# Side-chain recognition in a minibinder for YjhB

The target is the ADP-ribose pyrophosphatase YjhB, a NUDIX-family protein from Actinomycetota, possibly represented here by a single domain. The starting design is a helical minibinder of 93 residues. All structures and binding effects described here are computed predictions, not measurements.

Target sequence: MSSLGTPDPHPGWLSEEDLTHVRHRLPLLYVEAIPVRQADDGSVTEVGLLLRADAGGSFKRTIVSGRVLYAETVRAALLRHLEKDLGPMAFPRLPASPAPFTVAEYFPLPGMGRFSDERQHAVSLVFVVPVAGRCDPRQDALELTWLSPEEAVSPTVTAELEGGRGALIRSAMAHVGALD

Starting design: GRDEKILELMKKLLAIIEDVLENADLSPDARKRMEDRREKIQIIISLWKKKPSEQVYLDFKDVADFVYDELKDQGVSTDAVEELYREIDEVDN

Predicted complex (target, then binder):
Amino acid sequence: MSSLGTPDPHPGWLSEEDLTHVRHRLPLLYVEAIPVRQADDGSVTEVGLLLRADAGGSFKRTIVSGRVLYAETVRAALLRHLEKDLGPMAFPRLPASPAPFTVAEYFPLPGMGRFSDERQHAVSLVFVVPVAGRCDPRQDALELTWLSPEEAVSPTVTAELEGGRGALIRSAMAHVGALD
Amino acid sequence: GRDEKILELMKKLLAIIEDVLENADLSPDARKRMEDRREKIQIIISLWKKKPSEQVYLDFKDVADFVYDELKDQGVSTDAVEELYREIDEVDN
Repeated sequence: MSSLGTPDPHPGWLSEEDLTHVRHRLPLLYVEAIPVRQADDGSVTEVGLLLRADAGGSFKRTIVSGRVLYAETVRAALLRHLEKDLGPMAFPRLPASPAPFTVAEYFPLPGMGRFSDERQHAVSLVFVVPVAGRCDPRQDALELTWLSPEEAVSPTVTAELEGGRGALIRSAMAHVGALD
Repeated sequence: GRDEKILELMKKLLAIIEDVLENADLSPDARKRMEDRREKIQIIISLWKKKPSEQVYLDFKDVADFVYDELKDQGVSTDAVEELYREIDEVDN
């Protein structure tokens, strides 16, 4: 039961203290979404990447990402994070039973796996999501940039993607047939 | 038919949102989120009138879920949305 104006619509919301505890004991389940725009023929023409300024003033590229809460479906988590990062007027084209194109495992130390996240061990279900409508991020210090598939897999962009996500973007573009 | 019934349900959701915005005691942030839901359902209604589709119907149900959760979080009655859910279930079954 939430109080003092801090409700969570899902019973799985964790306080900062509880999240820290869980992060040291369990792998956490994440969903990640790579927003795309499509031409009339269905081909992917643009990939949506997020640009976030960290506390040190560095700019980092990432994708839509966030935890699945206890008792929250994967589809509900995807919608919540897509709205959080793309704004409420985005129309993600999610079917009733979305399927990830891959799984990414993030580890807190370098060399433990292909992907890293110093905060935690996370297992991420990764989706390519066509998005219609207006994408107007509402969070401070977060920008959305639309890149062609070629730009998104370029050395410059992939080097900026945190945690090894450059390889993830390349896999996504291959999956949707956007690479030559 | 089914398409006209679904349009009626979409319009009921819009009316629920408008009633909440006019009559409920919402925090400023909750009010902004509910205003966004009003705009979104208006677009959904327009899309459905142009061309019914299962994706637009899913979009409508997703807005209903967001509205339900917001009302619950704000301590506002969910009765109207619960009735809407019963009507949705009749359409789906």

The binder lays its second and third helices against the target stretch from Pro88 to Pro95. On helix 2, Lys40 hydrogen-bonds to the backbone of target Pro88 and Ala90 and lies against Met89 and Phe91. Binder Ile43 and Ile44 also rest on Phe91. Nearby, binder Asp36, Arg37 and Glu39 form salt bridges with target Arg138, Glu83 and Arg134, respectively.

On helix 3, Gln55 lies along target Arg93 and hydrogen-bonds to the Leu94 backbone. Binder Leu58 meets target Pro95, Asp59 meets Phe91, and Asp62 pairs with Arg75 while touching Leu79.

Each step changes binder residues in the best design so far and is judged against that design.

## Step 1: Asp36 to Gln and Lys40 to Glu

Predicted affinity decreases sharply, and no reliable bound arrangement emerges. Gln36 lacks the charge that paired with target Arg138, while Glu40 cannot donate the hydrogen bonds that lysine gave to the backbone of Pro88 and Ala90. Either loss could contribute.

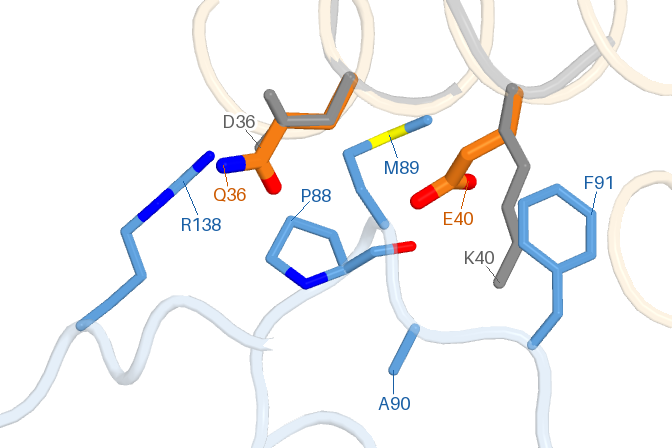
Lys40 to Glu and Asp36 to Gln, overlaid on the earlier pose near target Pro88 to Phe91 and Arg138, with old side chains gray, new ones orange and target residues blue. Throughout, dashed lines are the polar contacts of just the one model drawn; the text follows the consensus of the predictions, so the two can differ.

## Step 2: Lys40 to Ile and Phe66 to Arg

This pair is predicted to diminish binding greatly, leaving the binder's placement uncertain. Isoleucine is hydrophobic, like the stem of lysine, but has no amino group to offer the target backbone. On helix 3, Phe66 only grazed target Leu79 and Glu83, and arginine puts a charge in its place. The two effects cannot be separated.

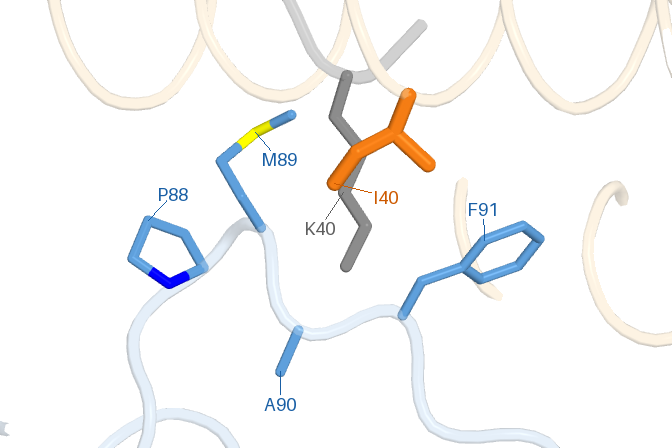
Lys40 to Ile, with target Pro88, Met89, Ala90 and Phe91.

## Step 3: Asp36 to Gly and Asp73 to Glu

A large decrease in predicted affinity follows. Gly36 gives up both the packing on target Pro88 and the bridge to Arg138, barely reaching Met89, and glycine may also loosen the helix. Glu73 loses aspartate's faint contact with target Pro9. The binder shifts, bringing Asp59 into a salt bridge with target Arg93 and Phe66 onto Leu79, evidently without making up the loss.

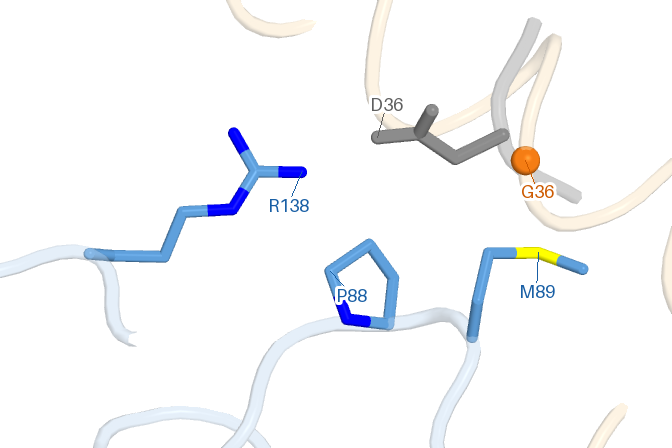
Asp36 to Gly, with target Pro88, Met89 and Arg138.

## Step 4: Asp59 to Trp and Phe66 to Arg

Predicted affinity falls steeply. Asp59 rested on target Phe91, and both new side chains bring extra bulk or length to the contact face of helix 3. The prediction gives no trustworthy pose, so contacts cannot show which is responsible, although Arg66 is common to this step and step 2.

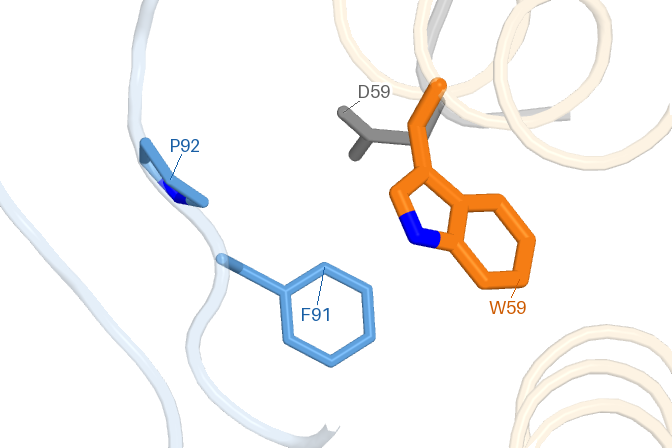
Asp59 to Trp, overlaid on the earlier pose beside target Phe91 and Pro92.

## Step 5: Arg37 to Thr and Ile43 to Val

These changes are predicted to diminish binding. Thr37 is short and neutral, and the salt bridge to target Glu83 disappears. The binder settles differently, with Val43 skimming target Leu4 and Met89 where isoleucine had rested on Phe91. Trimming both side chains may remove support for the original orientation.

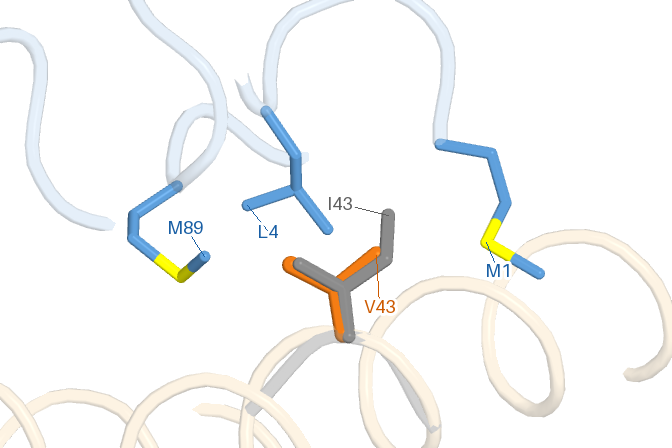
Ile43 to Val, with the old binder overlaid on the new pose near target Met1, Leu4 and Met89.

## Step 6: Ser53 to Asp and Tyr85 to Phe

Predicted affinity increases, and both changes are carried forward. Ser53, in the loop before helix 3, had no lasting contact with the target, whereas Asp53 just reaches target Arg93. Position 85, on helix 4, stays clear of the target with either ring. Attraction between Asp53 and Arg93 is plausible, but so light a contact does not establish the cause.

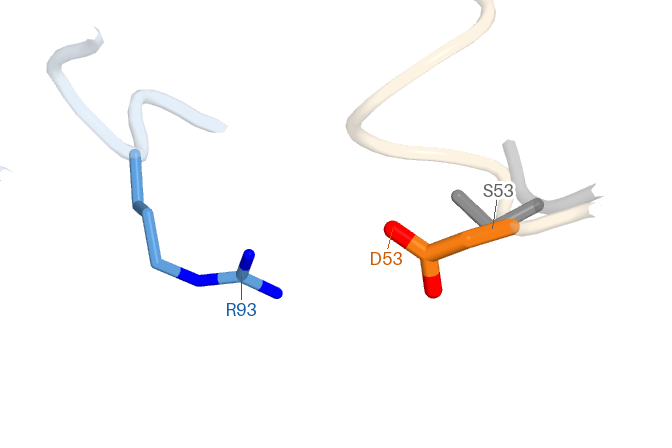
Ser53 to Asp, with target Arg93.

## Step 7: Gln55 to Glu and Phe66 to Leu

The result is a large drop in predicted affinity. Glu55 gains a salt bridge with target Arg93 but loses glutamine's hydrogen bond to the Leu94 backbone. Leu66 settles on target Leu79, and the pose shifts.

Binder Asp59 now engages target Phe91 and Arg93, and Asp73 meets His10. However, binder Glu39 parts from Arg134, Ile43 from Phe91 and Leu58 from Pro95. The new salt bridges appear to be a poor exchange for the established fit.

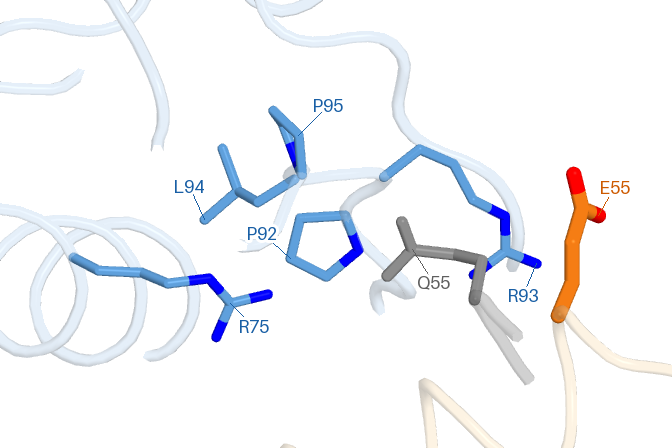
Gln55 to Glu, with target Arg75 and Pro92 to Pro95.

## Step 8: Lys40 to Arg and Asp59 to Pro

Binding is predicted to diminish severely, with no well-defined complex. Arginine keeps the positive charge, but its broad tip may not fit where lysine met the target backbone. Proline replaces an aspartate that by now only brushes target Phe91 and Pro92, and it could distort helix 3. That risk prevents a separate verdict on arginine.

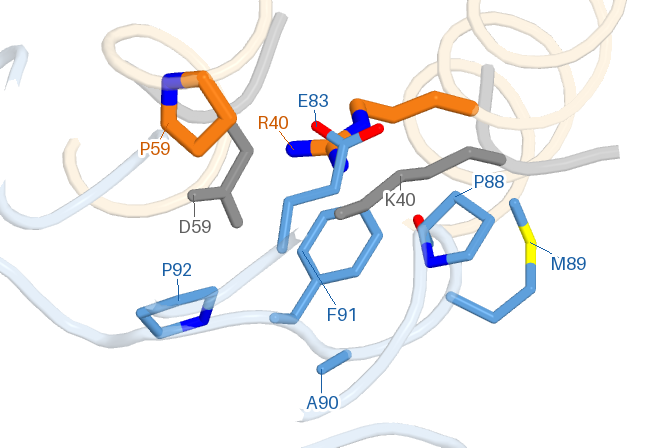
Lys40 to Arg and Asp59 to Pro, with target Glu83 and Pro88 to Pro92.

## Step 9: Asp36 to Gln and Ile43 to Leu

Here predicted affinity decreases. Gln36 still rests on target Pro88 but has no bridge to Arg138, and Leu43 still rests on Phe91. Binder Asp59 and Phe66 draw closer to target Phe91 and Glu83, and binder Lys32 no longer sits near the like-charged Arg138. The lost bridge or the altered side-chain shapes could outweigh these gains.

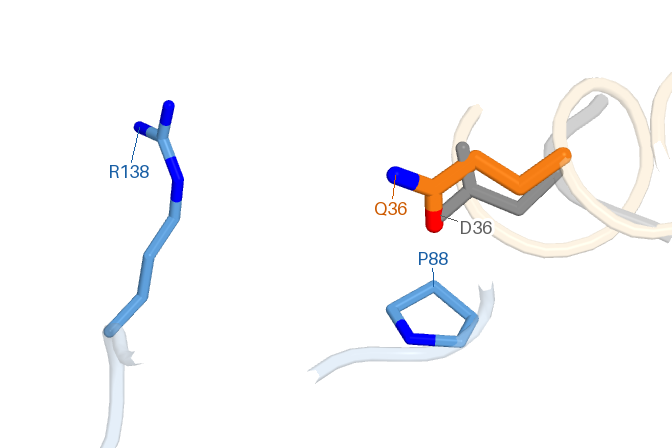
Asp36 to Gln, with target Pro88 and Arg138.

## Step 10: Arg37 to Glu and Phe66 to Tyr

The pair is predicted to diminish binding markedly, and no dependable pose is found. Glu37 puts a negative charge where arginine paired with target Glu83, probably turning attraction into repulsion. Tyr66 adds a hydroxyl to a ring that grazed the same glutamate, with unknown effect.

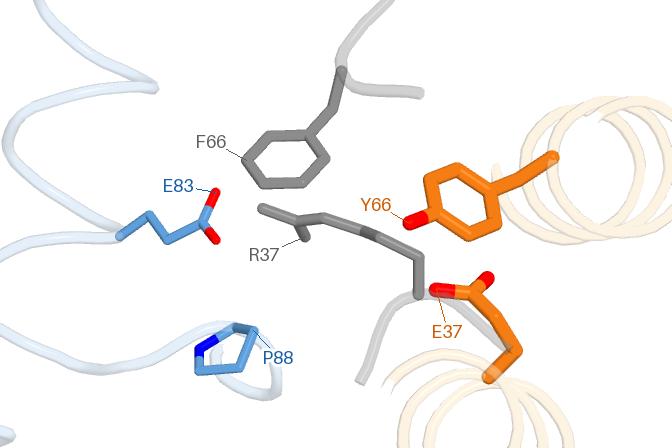
Arg37 to Glu and Phe66 to Tyr, with target Glu83 and Pro88.

## Step 11: Asp36 to Asn and Asp59 to Trp

These changes are predicted to boost binding, and both are kept. Where Asp59 made only glancing contact, Trp59 spreads over target Phe91, Pro92 and Arg93 and hydrogen-bonds to the Pro92 backbone. An indole suits such a surface, offering a broad nonpolar face and a hydrogen-bond donor together.

Asn36 keeps the packing on target Pro88 without the bridge to Arg138, and binder Lys32 is no longer close to that arginine. The new contacts suggest that tryptophan drives the gain, though it is not tested alone. They also cast suspicion on Arg66 in step 4.

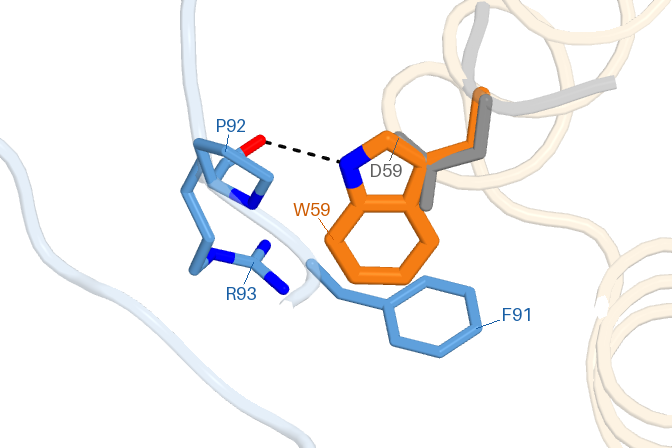
Asp59 to Trp, with target Phe91, Pro92 and Arg93.

## Step 12: Glu39 to Arg and Asp53 to Lys

Predicted affinity decreases greatly. Arg39 still lies on target Met89 but cannot pair with Arg134, and Lys53 loses aspartate's light touch on Arg93. Binder Gln55 also loses its bond to the Leu94 backbone, and Trp59 its packing on Pro92 and Arg93. Placing positive charges near target arginines seems to unsettle the neighboring contacts.

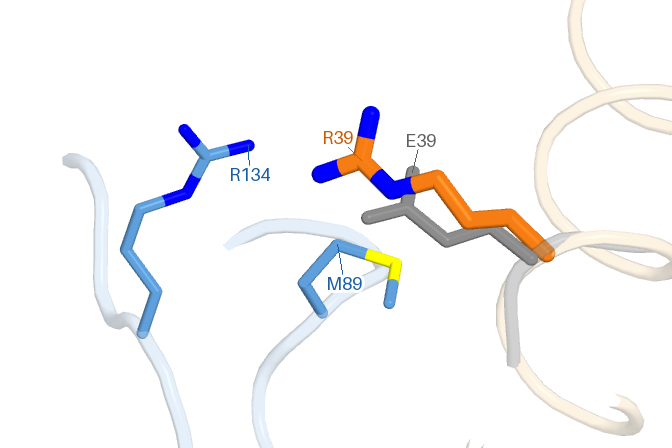
Glu39 to Arg, with target Met89 and Arg134.

## Step 13: Glu39 to Trp and Trp59 to Thr

A steep decrease in predicted affinity results, and the binder has no clear placement. Trp39 cannot reproduce the salt bridge to target Arg134, while threonine is too small to cover Phe91 to Arg93 as Trp59 did. Both helices probably lose support.

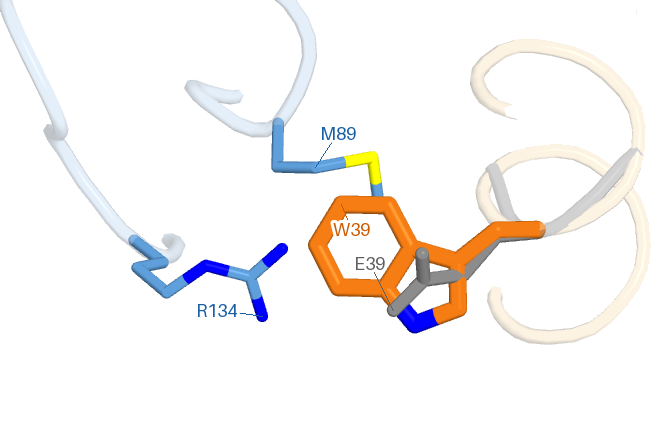
Glu39 to Trp, overlaid on the earlier pose beside target Met89 and Arg134.

## Step 14: Ser46 to Ala and Glu87 to Gly

Predicted affinity is essentially unchanged. Neither position 46 on helix 2 nor position 87 on helix 4 holds a contact with the target before or after, which likely explains the indifference. The changes are not kept.

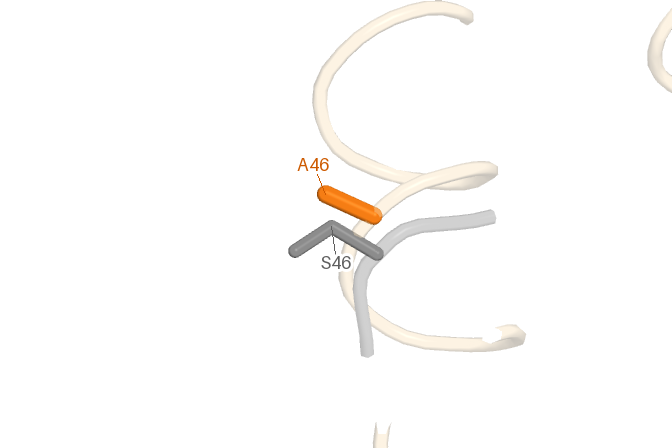
Ser46 to Ala, with no target residue near enough to draw.

## Step 15: Lys49 to Glu and Glu87 to Gly

Binding is predicted to stay about the same, and neither change is adopted. Position 49 on helix 2, like position 87, remains out of steady contact. Even a charge reversal appears tolerable away from the interface.

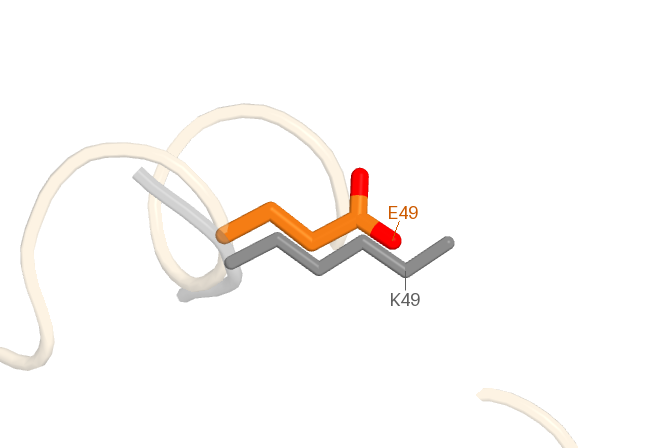
Lys49 to Glu, with no target residue within drawing range.

## Step 16: Trp59 to Val and Gln74 to Arg

This combination is predicted to diminish binding strongly, and no credible pose remains. Valine has neither the reach of tryptophan nor a side-chain donor for the target's Pro92 backbone. Gln74, on helix 3, had no lasting target contact, so removing Trp59 is the likelier cause, although Arg74 cannot be excluded.

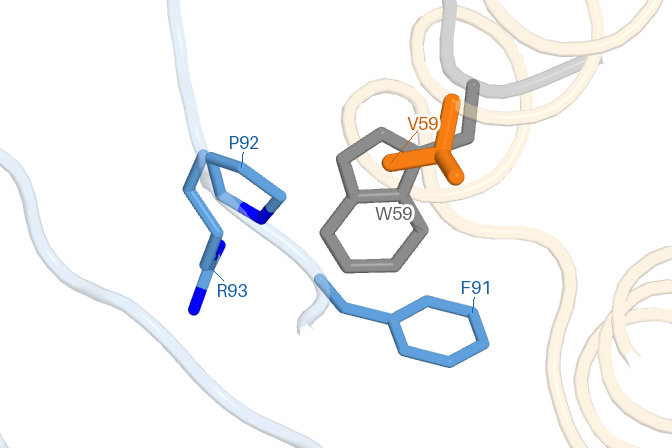
Trp59 to Val, with target Phe91, Pro92 and Arg93.

## The final design

The best design comes from step 11 and carries Asp36 to Asn, Ser53 to Asp, Asp59 to Trp and Tyr85 to Phe. Its predicted affinity is far higher than that of the start, and its modelled interface is well defined.

Final sequence: GRDEKILELMKKLLAIIEDVLENADLSPDARKRMENRREKIQIIISLWKKKPDEQVYLWFKDVADFVYDELKDQGVSTDAVEELFREIDEVDN

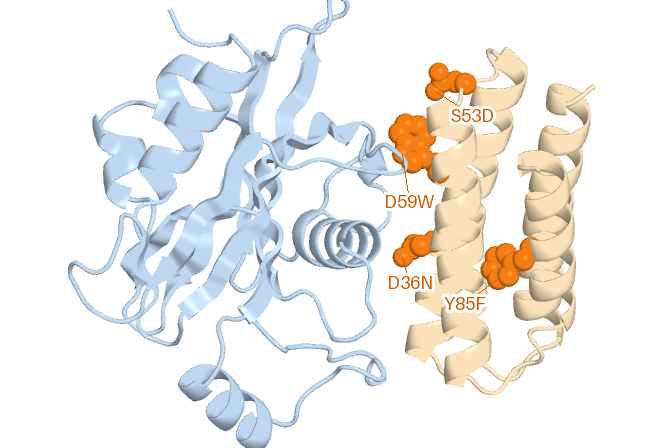
The final complex, with the target pale blue, the binder pale orange and side chains that differ from the start as orange spheres.

## What this target wants from a binder

The predictions favor nonpolar cover for target Phe91, supplied by binder Ile43, Ile44 and Trp59, with Leu58 on neighboring Pro95 and Ala96. They also favor hydrogen bonds to the target's exposed backbone from Lys40, Gln55 and Trp59. Every variant that replaces Lys40, Gln55 or Trp59 fares much worse, though always alongside a second change.

Around this center, the favored charges complement the target: binder Arg37 for Glu83, Glu39 for Arg134, Asp62 for Arg75 and perhaps Asp53 for Arg93. Position 36 accepts a compact polar residue against target Pro88, and its salt bridge appears dispensable.

The predictions argue against reversing interface charges, shrinking Trp59, putting glycine or proline in the contact helices, and trading backbone hydrogen bonds for salt bridges. Phe66 is also best retained, since no variant replacing it does well, even though its own contact is slight.